Design review of an antibody Fv against Death on curing protein

The target was Death on curing protein from Hyphomicrobiales.

Target sequence: MTGYTWLSREGIEAIHDEQLAEHGGLPGLKDENALEAALARPLHKHAYGEDDIFVLAAAYLYGITRNHPFSDGNKRTGFLAAFTFLFINGWLLNTEEAMAVEFVLGVASGEIAEDGIGNFLQDYCERLTV

Starting Fv, numbered sequentially along each chain: VH: QVQLVQSGAEVKKPGASVKVSCKGSGYTFITYIIHWVRQAPGQRLEWIGEIIAYHDLTRYNQKFKGRVTLTVDISASTAYMELSSLRSEDTAVYYCARQDVFFRLRFIWGQGTLVTVSS VL: DVVMTQSPLSLPVTPGEPASISCRSSQSLVNSKGITYLNWYLQKPGQSPQLLIYGASYRASGVPDRFSGSGSGTDFTLKISRVEAEDVGVYYCMQSLETPFTFGQGTKVEIK

Backbone model:
């Protein structure tokens, strides 16, 4: 069976560390169980038959932004988790920074539901090709 | 802070090859594109090509196709540009630049490597 | 290849005065989603190029608000509202819509 490459906990923490180094904020993992739950979310969906990579990437973004595992940077880390998952699986999310910020704020406010996240990701992704 | 450190200046004869390295100091090379650009004395900047490190995907300026090879060693956080069949007009400062594919704001440039081709 | 043409190539300015640099591309730099693939760089004397403006009009992080970009399609402008001594160097426009990515000739900004 063709499988996806999944994000590791260490990978997400590295993304978070890089974002804090570049944008500031309080360091550190606030809730280890919240992070593990967020990372399990897309794996659980896939185990029950979800094969749509954009739905799986949306689960990363949603889980991290909802569960608040970090002291700061949960919204940005959630977005970059979805981006990185897509990227390592051959998809480039092609957005401008202002659009990405507006989108993530809509997710955090509840204006954008999880299926809306998947639609956004699908609409703005391109397949990486040689 | 992420930094790109390039290898030192090179002097080459026509027909030789040169390999310039570009070492990053950050932890992850996964979501970055490494560009190579050169600037001959008194000339405009000229894009050579790019490599997407994680996927080992390259795109080259056709002007250099057949003479340039871009590679990356992810475990060493180091990108390489090799230019073969050198000519005197290849004398230039060669830059690597890292582009952040998330927010295309983050172009971090190496210090440049002078390559001089003379007989 | 997309040809990028800058004007002027040399721009002596008096400190505190405005400066304007134009860049024209041989084809549209806007994709079907409305994204414009035009960047502006400054190369200060003895330094590597640094990004000023991306997407024709968005300032990069840390770039002073005296720098502004405008334009669409094939015609683009970089403006400096009040030139300071630290703004001297060569300004380049670059397109990244199509490979090979191409730069303008550069505009050398220097104090009179």
């Amino acid at each position: 069976m063709t499988g996806y490459t999944w994000l590791s906990r260490e990978g997400i923490e590295a993304i978070h560390d890089e974002q804090l180094a570049e944008h500031g904020g309080l360091p550190g993992l606030k809730d280890e169980n919240a992070l593990e739950a967020a990372l399990a979310r897309p794996l659980h969906k896939h185990a029950y038959g979800e094969d749509d990579i954009f739905v799986l990437a949306a689960a990363y973004l949603y889980g991290i932004t909802r569960n608040h595992p970090f002291s700061d940077g949960n919204k940005r880390t959630g977005f970059l988790a979805a981006f990185t998952f897509l990227f390592i699986n051959g998809w480039l999310l092609n957005t401008e920074e202002a659009m990405a910020v507006e989108f993530v704020l809509g997710v955090a406010s509840g204006e954008i539901a999880e299926d809306g996240i998947g639609n956004f990701l699908q609409d703005y992704c391109e397949r990486l090709t040689v | 802070q992420v930094q790109l450190v390039q290898s030192g200046a090179e002097v080459k004869k026509p027909g030789a090859s040169v390999k310039v390295s570009c070492k990053g100091s950050g932890y992850t090379f996964i979501t970055y594109i490494i560009h190579w650009v050169r600037q001959a004395p008194g000339q405009r900047l000229e894009w050579i090509g790019e490599i997407i490190a994680y996927h080992d995907l390259t795109r080259y300026n056709q002007k250099f196709k057949g003479r340039v090879t871009l590679t990356v060693d992810i475990s060493a956080s180091t990108a390489y540009m090799e230019l073969s069949s050198l000519r005197s007009e290849d004398t230039a400062v060669y830059y690597c630049a890292r582009q952040d594919v998330f927010f295309r704001l983050r172009f971090i440039w190496g210090q440049g490597t002078l390559v001089t081709v003379s007989s | 290849d997309v040809v990028m043409t800058q004007s002027p190539l040399s721009l002596p300015v008096t400190p505190g005065e405005p400066a304007s640099i134009s860049c024209r591309s041989s084809q549209s730099l806007v994709n079907s989603k409305g994204i414009t693939y035009l960047n502006w760089y400054l190369q200060k004397p003895g330094q590597s190029p640094q990004l000023l403006i991306y997407g024709a009009s968005y300032r990069a992080s840390g770039v002073p608000d005296r720098f502004s970009g405008s334009g669409s399609g094939t015609d683009f402008t970089l403006k400096i509202s009040r030139v300071e001594a630290e703004d001297v160097g060569v300004y380049y426009c670059m397109q990244s819509l199509e490979t090979p990515f191409t730069f303008g000739q550069g505009t050398k900004v220097e104090i009179k």

All structures and effects on binding described here were computed, and none was tested by experiment.

Step 1 made the light-chain substitutions N31D and I35F. Carrying them, the binder was predicted to bind less well than the starting design, which remained the reference. Light-chain I35 had rested against target E96, while N31 had no stable partner. The variant could not be placed on the target with confidence. A rigid ring may have fitted poorly where the isoleucine sat, but its effect could not be separated from that of the new charge.

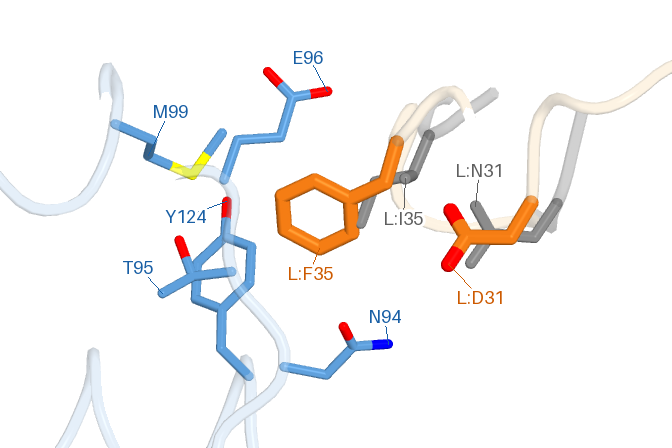
Light-chain I35F and N31D near target N94, E96 and Y124, with old side chains in gray, new ones in orange and target residues in blue. Throughout, dashed lines are the polar contacts of just the one model drawn; only those that persist from model to model count as bonds in the text.

Step 2 combined heavy-chain Y27W, T28S and L105F. Scoring against the target placed the modelled variant below the reference. Heavy-chain T28 had hydrogen-bonded to target E18, including through the backbone, while Y27 and L105 only grazed target E18 and E97, respectively. No reliable binding arrangement emerged. Serine keeps a hydroxyl, so the two bulkier side chains were at least as plausible a cause.

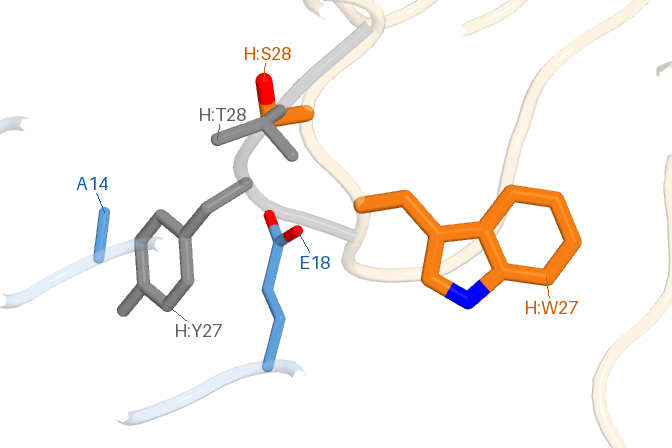
Heavy-chain Y27W and T28S beside target A14 and E18.

Step 3 introduced heavy-chain Y54V, F102I and F103T. This variant showed poorer predicted binding. In the reference, heavy-chain Y54 lay against target I88, F102 against target L80 and F83, and F103 against target F79 and E97. The variant's position was uncertain, but replacing three rings with smaller, branched side chains probably left this largely hydrophobic surface less well covered.

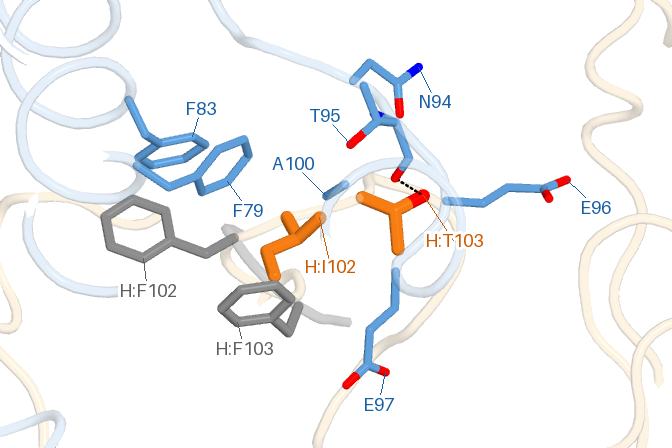
Heavy-chain F102I and F103T with target F79, F83 and E97.

Step 4 changed CDR-H1 with heavy-chain Y27S, I30V and Y32D. With these, the binder was impaired in predicted binding relative to the reference. Both tyrosines had only brushed target E18, and heavy-chain I30 sat at the edge of target F87 and I88. Such light contacts did not explain the loss of a dependable pose. Repulsion between the new aspartate and target E18 was one possibility, and a change in loop shape another.

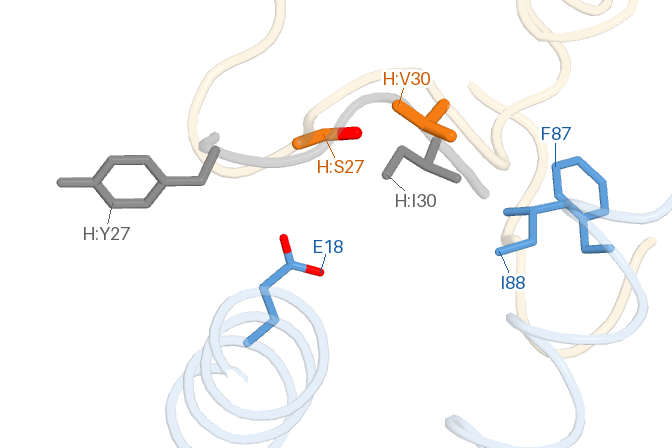
Heavy-chain Y27S and I30V, laid onto the earlier design's pose, with target E18, F87 and I88.

Step 5 brought together heavy-chain F102Y and L105N and light-chain F101Y. Scoring put its predicted binding far above that of the reference. Heavy-chain Y102 kept the ring's contacts with target L80 and F83 and added a hydrogen bond to target T84. Heavy-chain N105, like the leucine, scarcely reached target E97, and light-chain position 101 had no lasting contact in either form. Elsewhere, heavy-chain Y27 settled against target E18, and heavy-chain R106 gained a salt bridge to target E97.

Tyrosine plausibly suited a hydrophobic patch with a threonine hydroxyl beside it, although no variant isolated its contribution. All three substitutions were carried forward as the new reference.

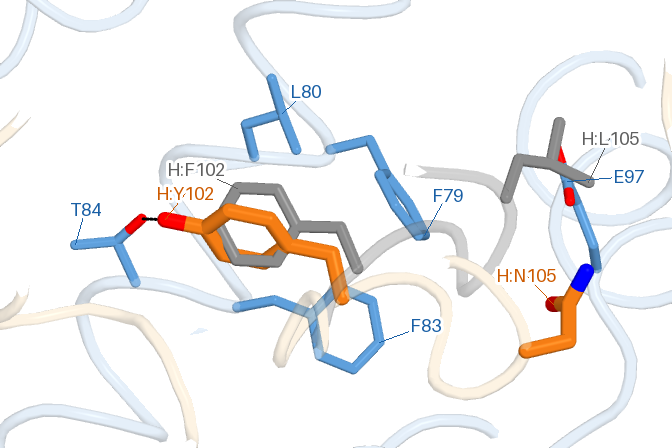
Heavy-chain F102Y and L105N with target F79, L80, F83, T84 and E97.

Step 6 made heavy-chain H55Y and Y102N with light-chain Y37N. The variant showed weaker computed binding than the new reference. Heavy-chain N102 touched target F79 and L80 but gave up the tyrosine's contact with target F83 and bond to T84. The shorter light-chain N37 lost the hydrogen bond to target N94. Heavy-chain Y55 kept the bond to the target F87 backbone and added one to that of G90, but lay against target L128 and V130 in place of F87, I88 and L128. The pose shifted, and heavy-chain V101 came away from target F87 and L92. The losses apparently outweighed the new bonds.

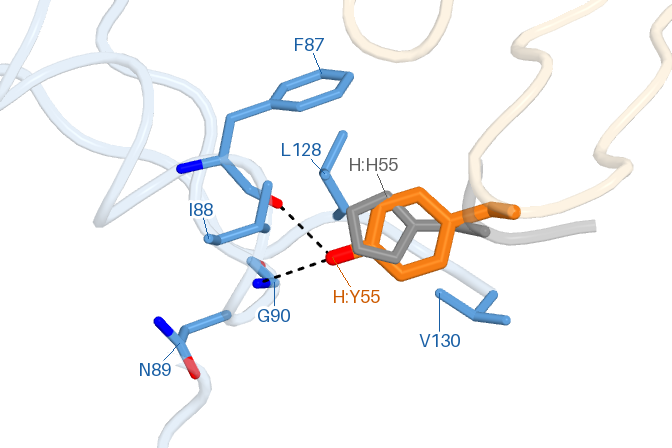
Heavy-chain H55Y with target F87, I88, G90, L128 and V130.

Step 7 tried heavy-chain R59Q, V101T and N105D. Bearing these, the binder was expected to bind far less well than the reference. Heavy-chain V101 had nestled against target F87 and L92, whereas R59 only skimmed the target's C-terminus and N105 its E97. Modelling gave no trustworthy complex. A hydroxyl in a hydrophobic site and an acid near a glutamate were both plausible liabilities.

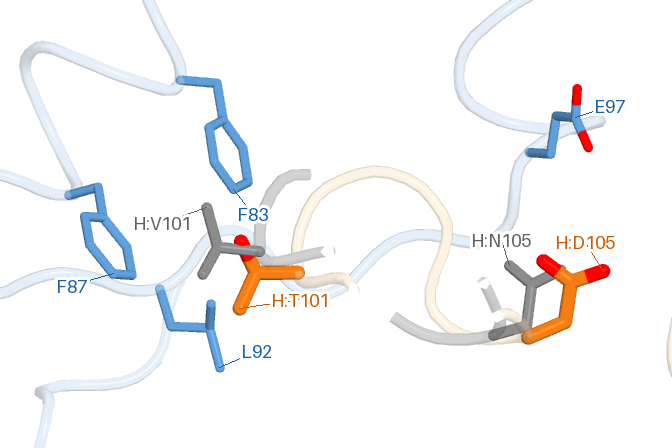
Heavy-chain V101T and N105D with target F83, F87, L92 and E97.

Step 8 paired heavy-chain H55Y with light-chain I35R. The calculation placed the pair far below the reference. Heavy-chain H55 had bonded to the backbone of target F87 while fitting against target F87, I88 and L128, and light-chain I35 had made glancing contact with target N94. The new contacts could not be assigned reliably. H55Y had now appeared in two poorer variants, which cast suspicion on the larger ring without isolating it.

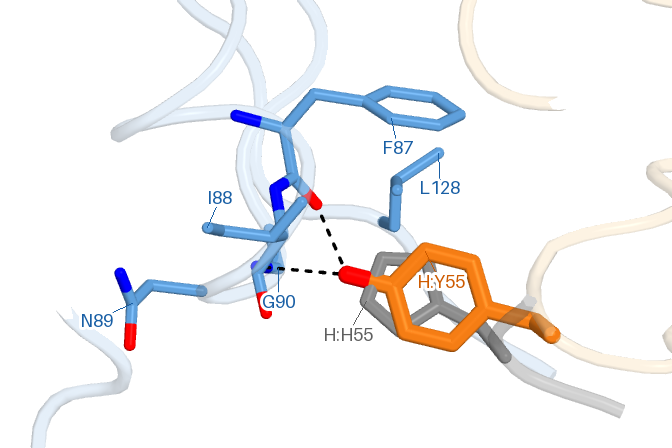
Heavy-chain H55Y with target F87, I88, N89, G90 and L128.

Step 9 altered CDR-H3 with heavy-chain Y102W, F103P and R104S. This variant showed much poorer modelled binding. Heavy-chain W102 met target F79, L80, E97 and A100, leaving target F83 and T84. Heavy-chain P103 kept target E97 but lost F79, and position 104 remained peripheral. Heavy-chain R106 also lost its salt bridge to target E97. Gains elsewhere, including a hydrogen bond from light-chain Y54 to target E97, did not compensate. Tryptophan may have been too large for the tyrosine's site, and proline may have constrained the loop.

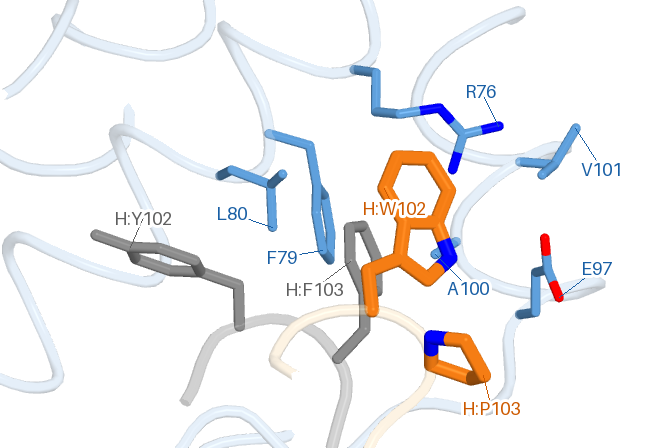
Heavy-chain Y102W and F103P, with the old binder laid onto the new pose, near target F79, L80, E97 and A100.

Step 10 combined heavy-chain I33L and R59I with light-chain Y37Q. Carrying them, the binder was severely impaired in predicted binding. The two heavy-chain residues had been marginal, I33 near target L92 and R59 near target T129 and V130, but light-chain Y37 had hydrogen-bonded to target N94. The variant found no convincing placement. Glutamine can form such bonds but may have lacked the tyrosine's reach and rigidity, if the heavy-chain changes were not responsible.

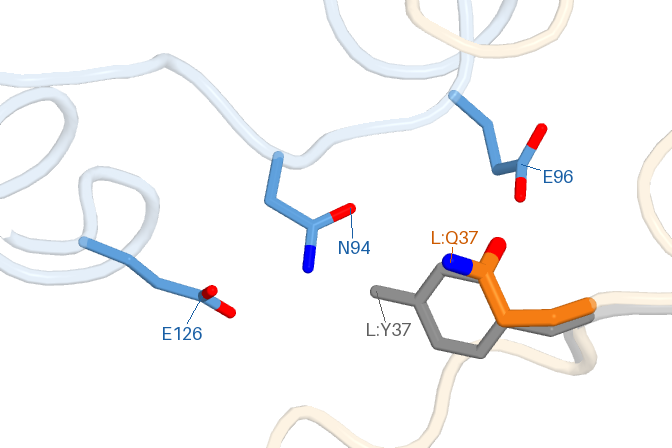
Light-chain Y37Q with target N94, E96 and E126.

Step 11 introduced heavy-chain L57D and F103R and light-chain K33Y. Scoring of the model left it far beneath the reference. Heavy-chain L57 had leaned on target L128, and heavy-chain F103 on target F79 and E97, while light-chain K33 just reached target D123. The new arrangement was unresolved. Charged groups are costly to remove from water, so putting them at two packing positions was a likely burden.

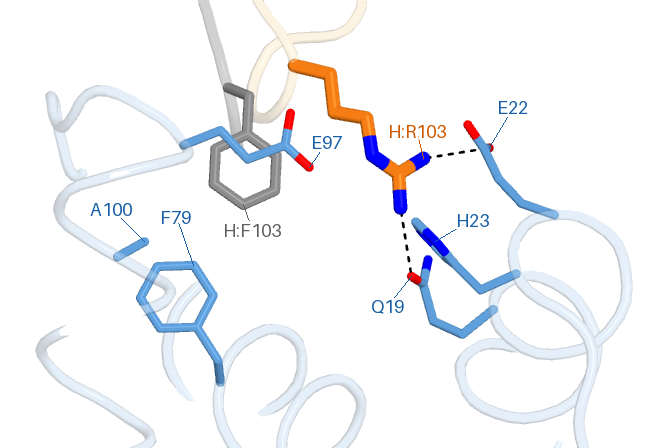
Heavy-chain F103R with target E22, H23, F79 and E97.

Step 12 made heavy-chain Y54V, Y102L and R106L. The variant showed far weaker predicted binding. Heavy-chain V54 kept target F87 but no longer reached I88. Heavy-chain L102 met only target F79, in place of L80, F83 and T84. Heavy-chain L106 held no steady contact where arginine had formed salt bridges to target E22 and E97. Heavy-chain H55 also lost its packing against target F87 and L128. Aromatic coverage and charge pairing were removed together, and either could have driven the decline.

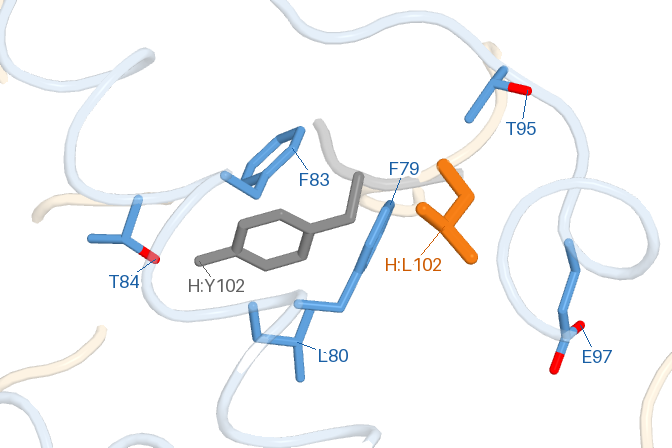
Heavy-chain Y102L with target F79, L80, F83 and T84.

Step 13 tried heavy-chain Y27R, F103M and R104E. With these in place, the binder's computed binding fell far short of the reference. Heavy-chain Y27 had lain against target E18 and F103 against target F79 and E97, while R104 bordered target L92 and L93. No well-defined pose remained. The loss of two rings might have explained this, as might a charge reversal in a loop facing several glutamates.

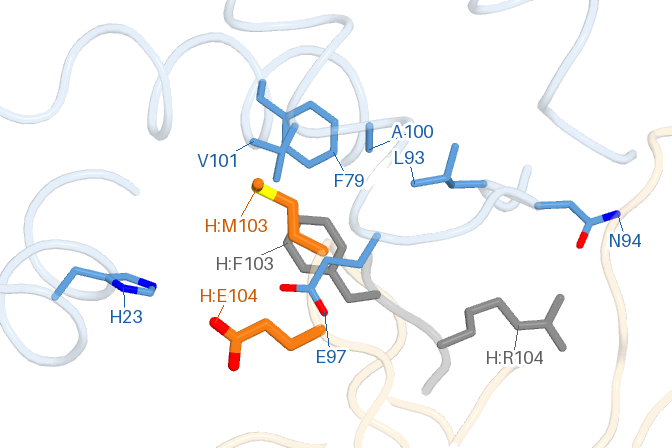
Heavy-chain F103M and R104E, laid onto the earlier design's pose, with target F79, L93, N94 and E97.

Step 14 paired heavy-chain V101K and F103N. The prediction ranked the pair far below the reference. The valine had contacted target F87 and L92, and the phenylalanine target F79 and E97, but their replacements could not be located with confidence. As in steps 7 and 11, the result suggested that these CDR-H3 positions were poorly suited to polar or charged side chains.

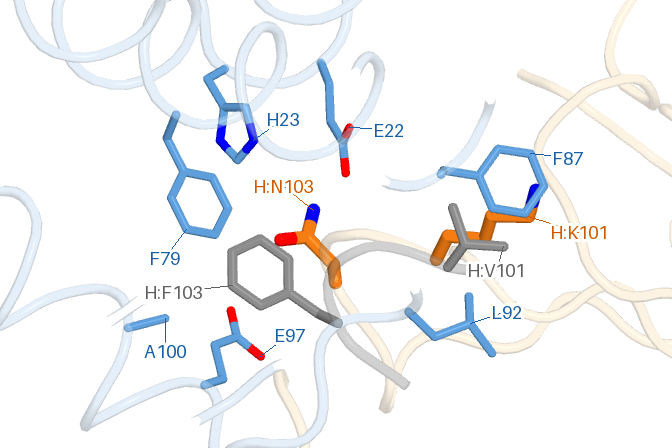
Heavy-chain V101K and F103N, laid onto the earlier design's pose, with target F79, F87, L92 and E97.

Step 15 combined heavy-chain D56R with light-chain N31D. This variant showed better predicted binding and became the reference, with both substitutions retained. Heavy-chain position 56 had no stable target contact before or after, and light-chain D31 came near target E126, a normally unfavorable pairing of like charges. The pose shifted, so that heavy-chain V101 gained target F83 and Y102 gained target F79, while heavy-chain D100 approached the like-charged target E18. Heavy-chain Y102 lost its bond to target T84, Y27 its packing against target E18, and H55 its packing against target L128.

The contacts of the substituted residues did not explain the gain, though fuller hydrophobic contact by CDR-H3 may have helped. N31D had also been part of step 1, a reminder that a group's outcome need not apply to each member.

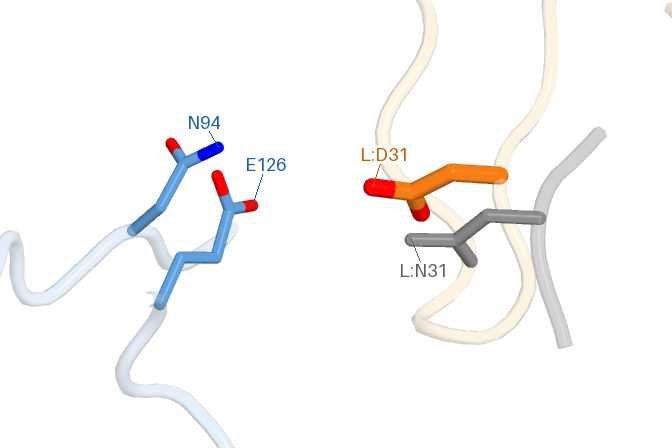
Light-chain N31D with target N94 and E126.

Step 16 made heavy-chain Y54F and V101I. Carrying them, the binder was essentially unchanged in predicted binding, and the reference was kept. Heavy-chain F54 touched target F87 as well as I88, while I101 kept target F83 and F87 but lost L92. The hydroxyl at position 54 seemed dispensable and the extra carbon at 101 tolerable, although opposing effects could have cancelled.

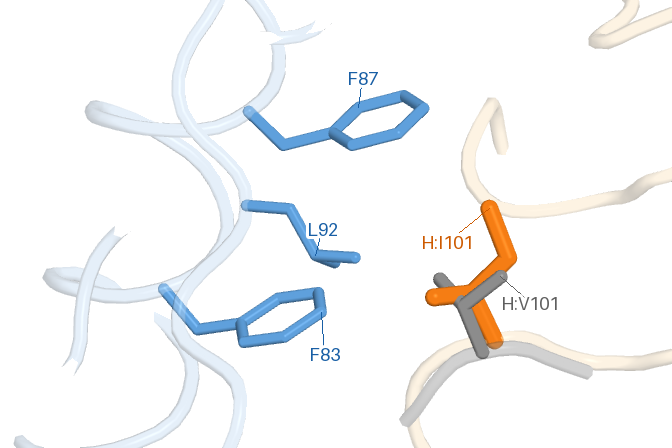
Heavy-chain V101I with target F83, F87 and L92.

The best design overall came from step 15 and carried heavy-chain D56R, F102Y and L105N with light-chain N31D and F101Y. It was predicted to bind far better than the starting design, with moderate confidence in the modelled interface.

Final sequence: VH: QVQLVQSGAEVKKPGASVKVSCKGSGYTFITYIIHWVRQAPGQRLEWIGEIIAYHRLTRYNQKFKGRVTLTVDISASTAYMELSSLRSEDTAVYYCARQDVYFRNRFIWGQGTLVTVSS VL: DVVMTQSPLSLPVTPGEPASISCRSSQSLVDSKGITYLNWYLQKPGQSPQLLIYGASYRASGVPDRFSGSGSGTDFTLKISRVEAEDVGVYYCMQSLETPYTFGQGTKVEIK

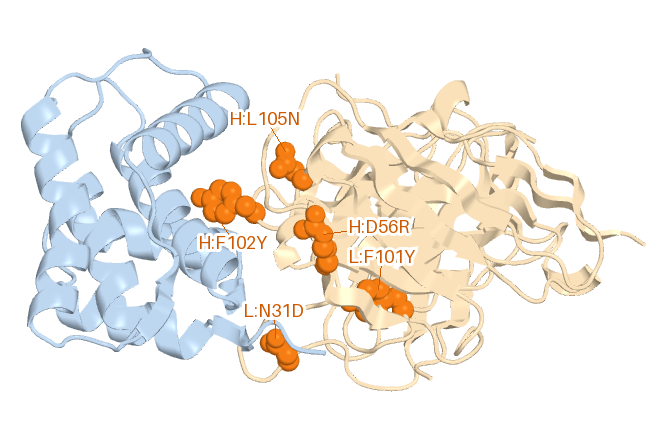
The whole final complex, with the target in pale blue, the binder in pale orange and side chains that differ from the start as orange spheres.

The predictions favored a binder that covered the target's hydrophobic surface at F79, L80, F83, F87, I88 and L92. On the heavy chain, that meant valine or isoleucine at 101, tyrosine at 102, an aromatic ring at 54 and histidine at 55, bonded to the target F87 backbone. The ring of Y102 appeared more important than its bond to target T84, which the best design lacked. Heavy-chain F103 was also best retained, although it ended up against target E18, Q19, E22 and L80.

Around this core, the models favored positive charge and hydrogen-bond donors. In the best design, heavy-chain R106 paired with target E18 and E22, N105 bonded to target E22, and R104 bonded to target N94 and the T95 backbone. Light-chain Y37, Y54 and Y58 bonded to target N94, E97 and E96, respectively.

The predictions disfavored variants with polar or charged residues at heavy-chain 101 or 103, tryptophan or a non-aromatic residue at heavy-chain 102, or the loss of heavy-chain R106 or light-chain Y37. Every step changed several residues, so each of these preferences remained an inference from combined substitutions.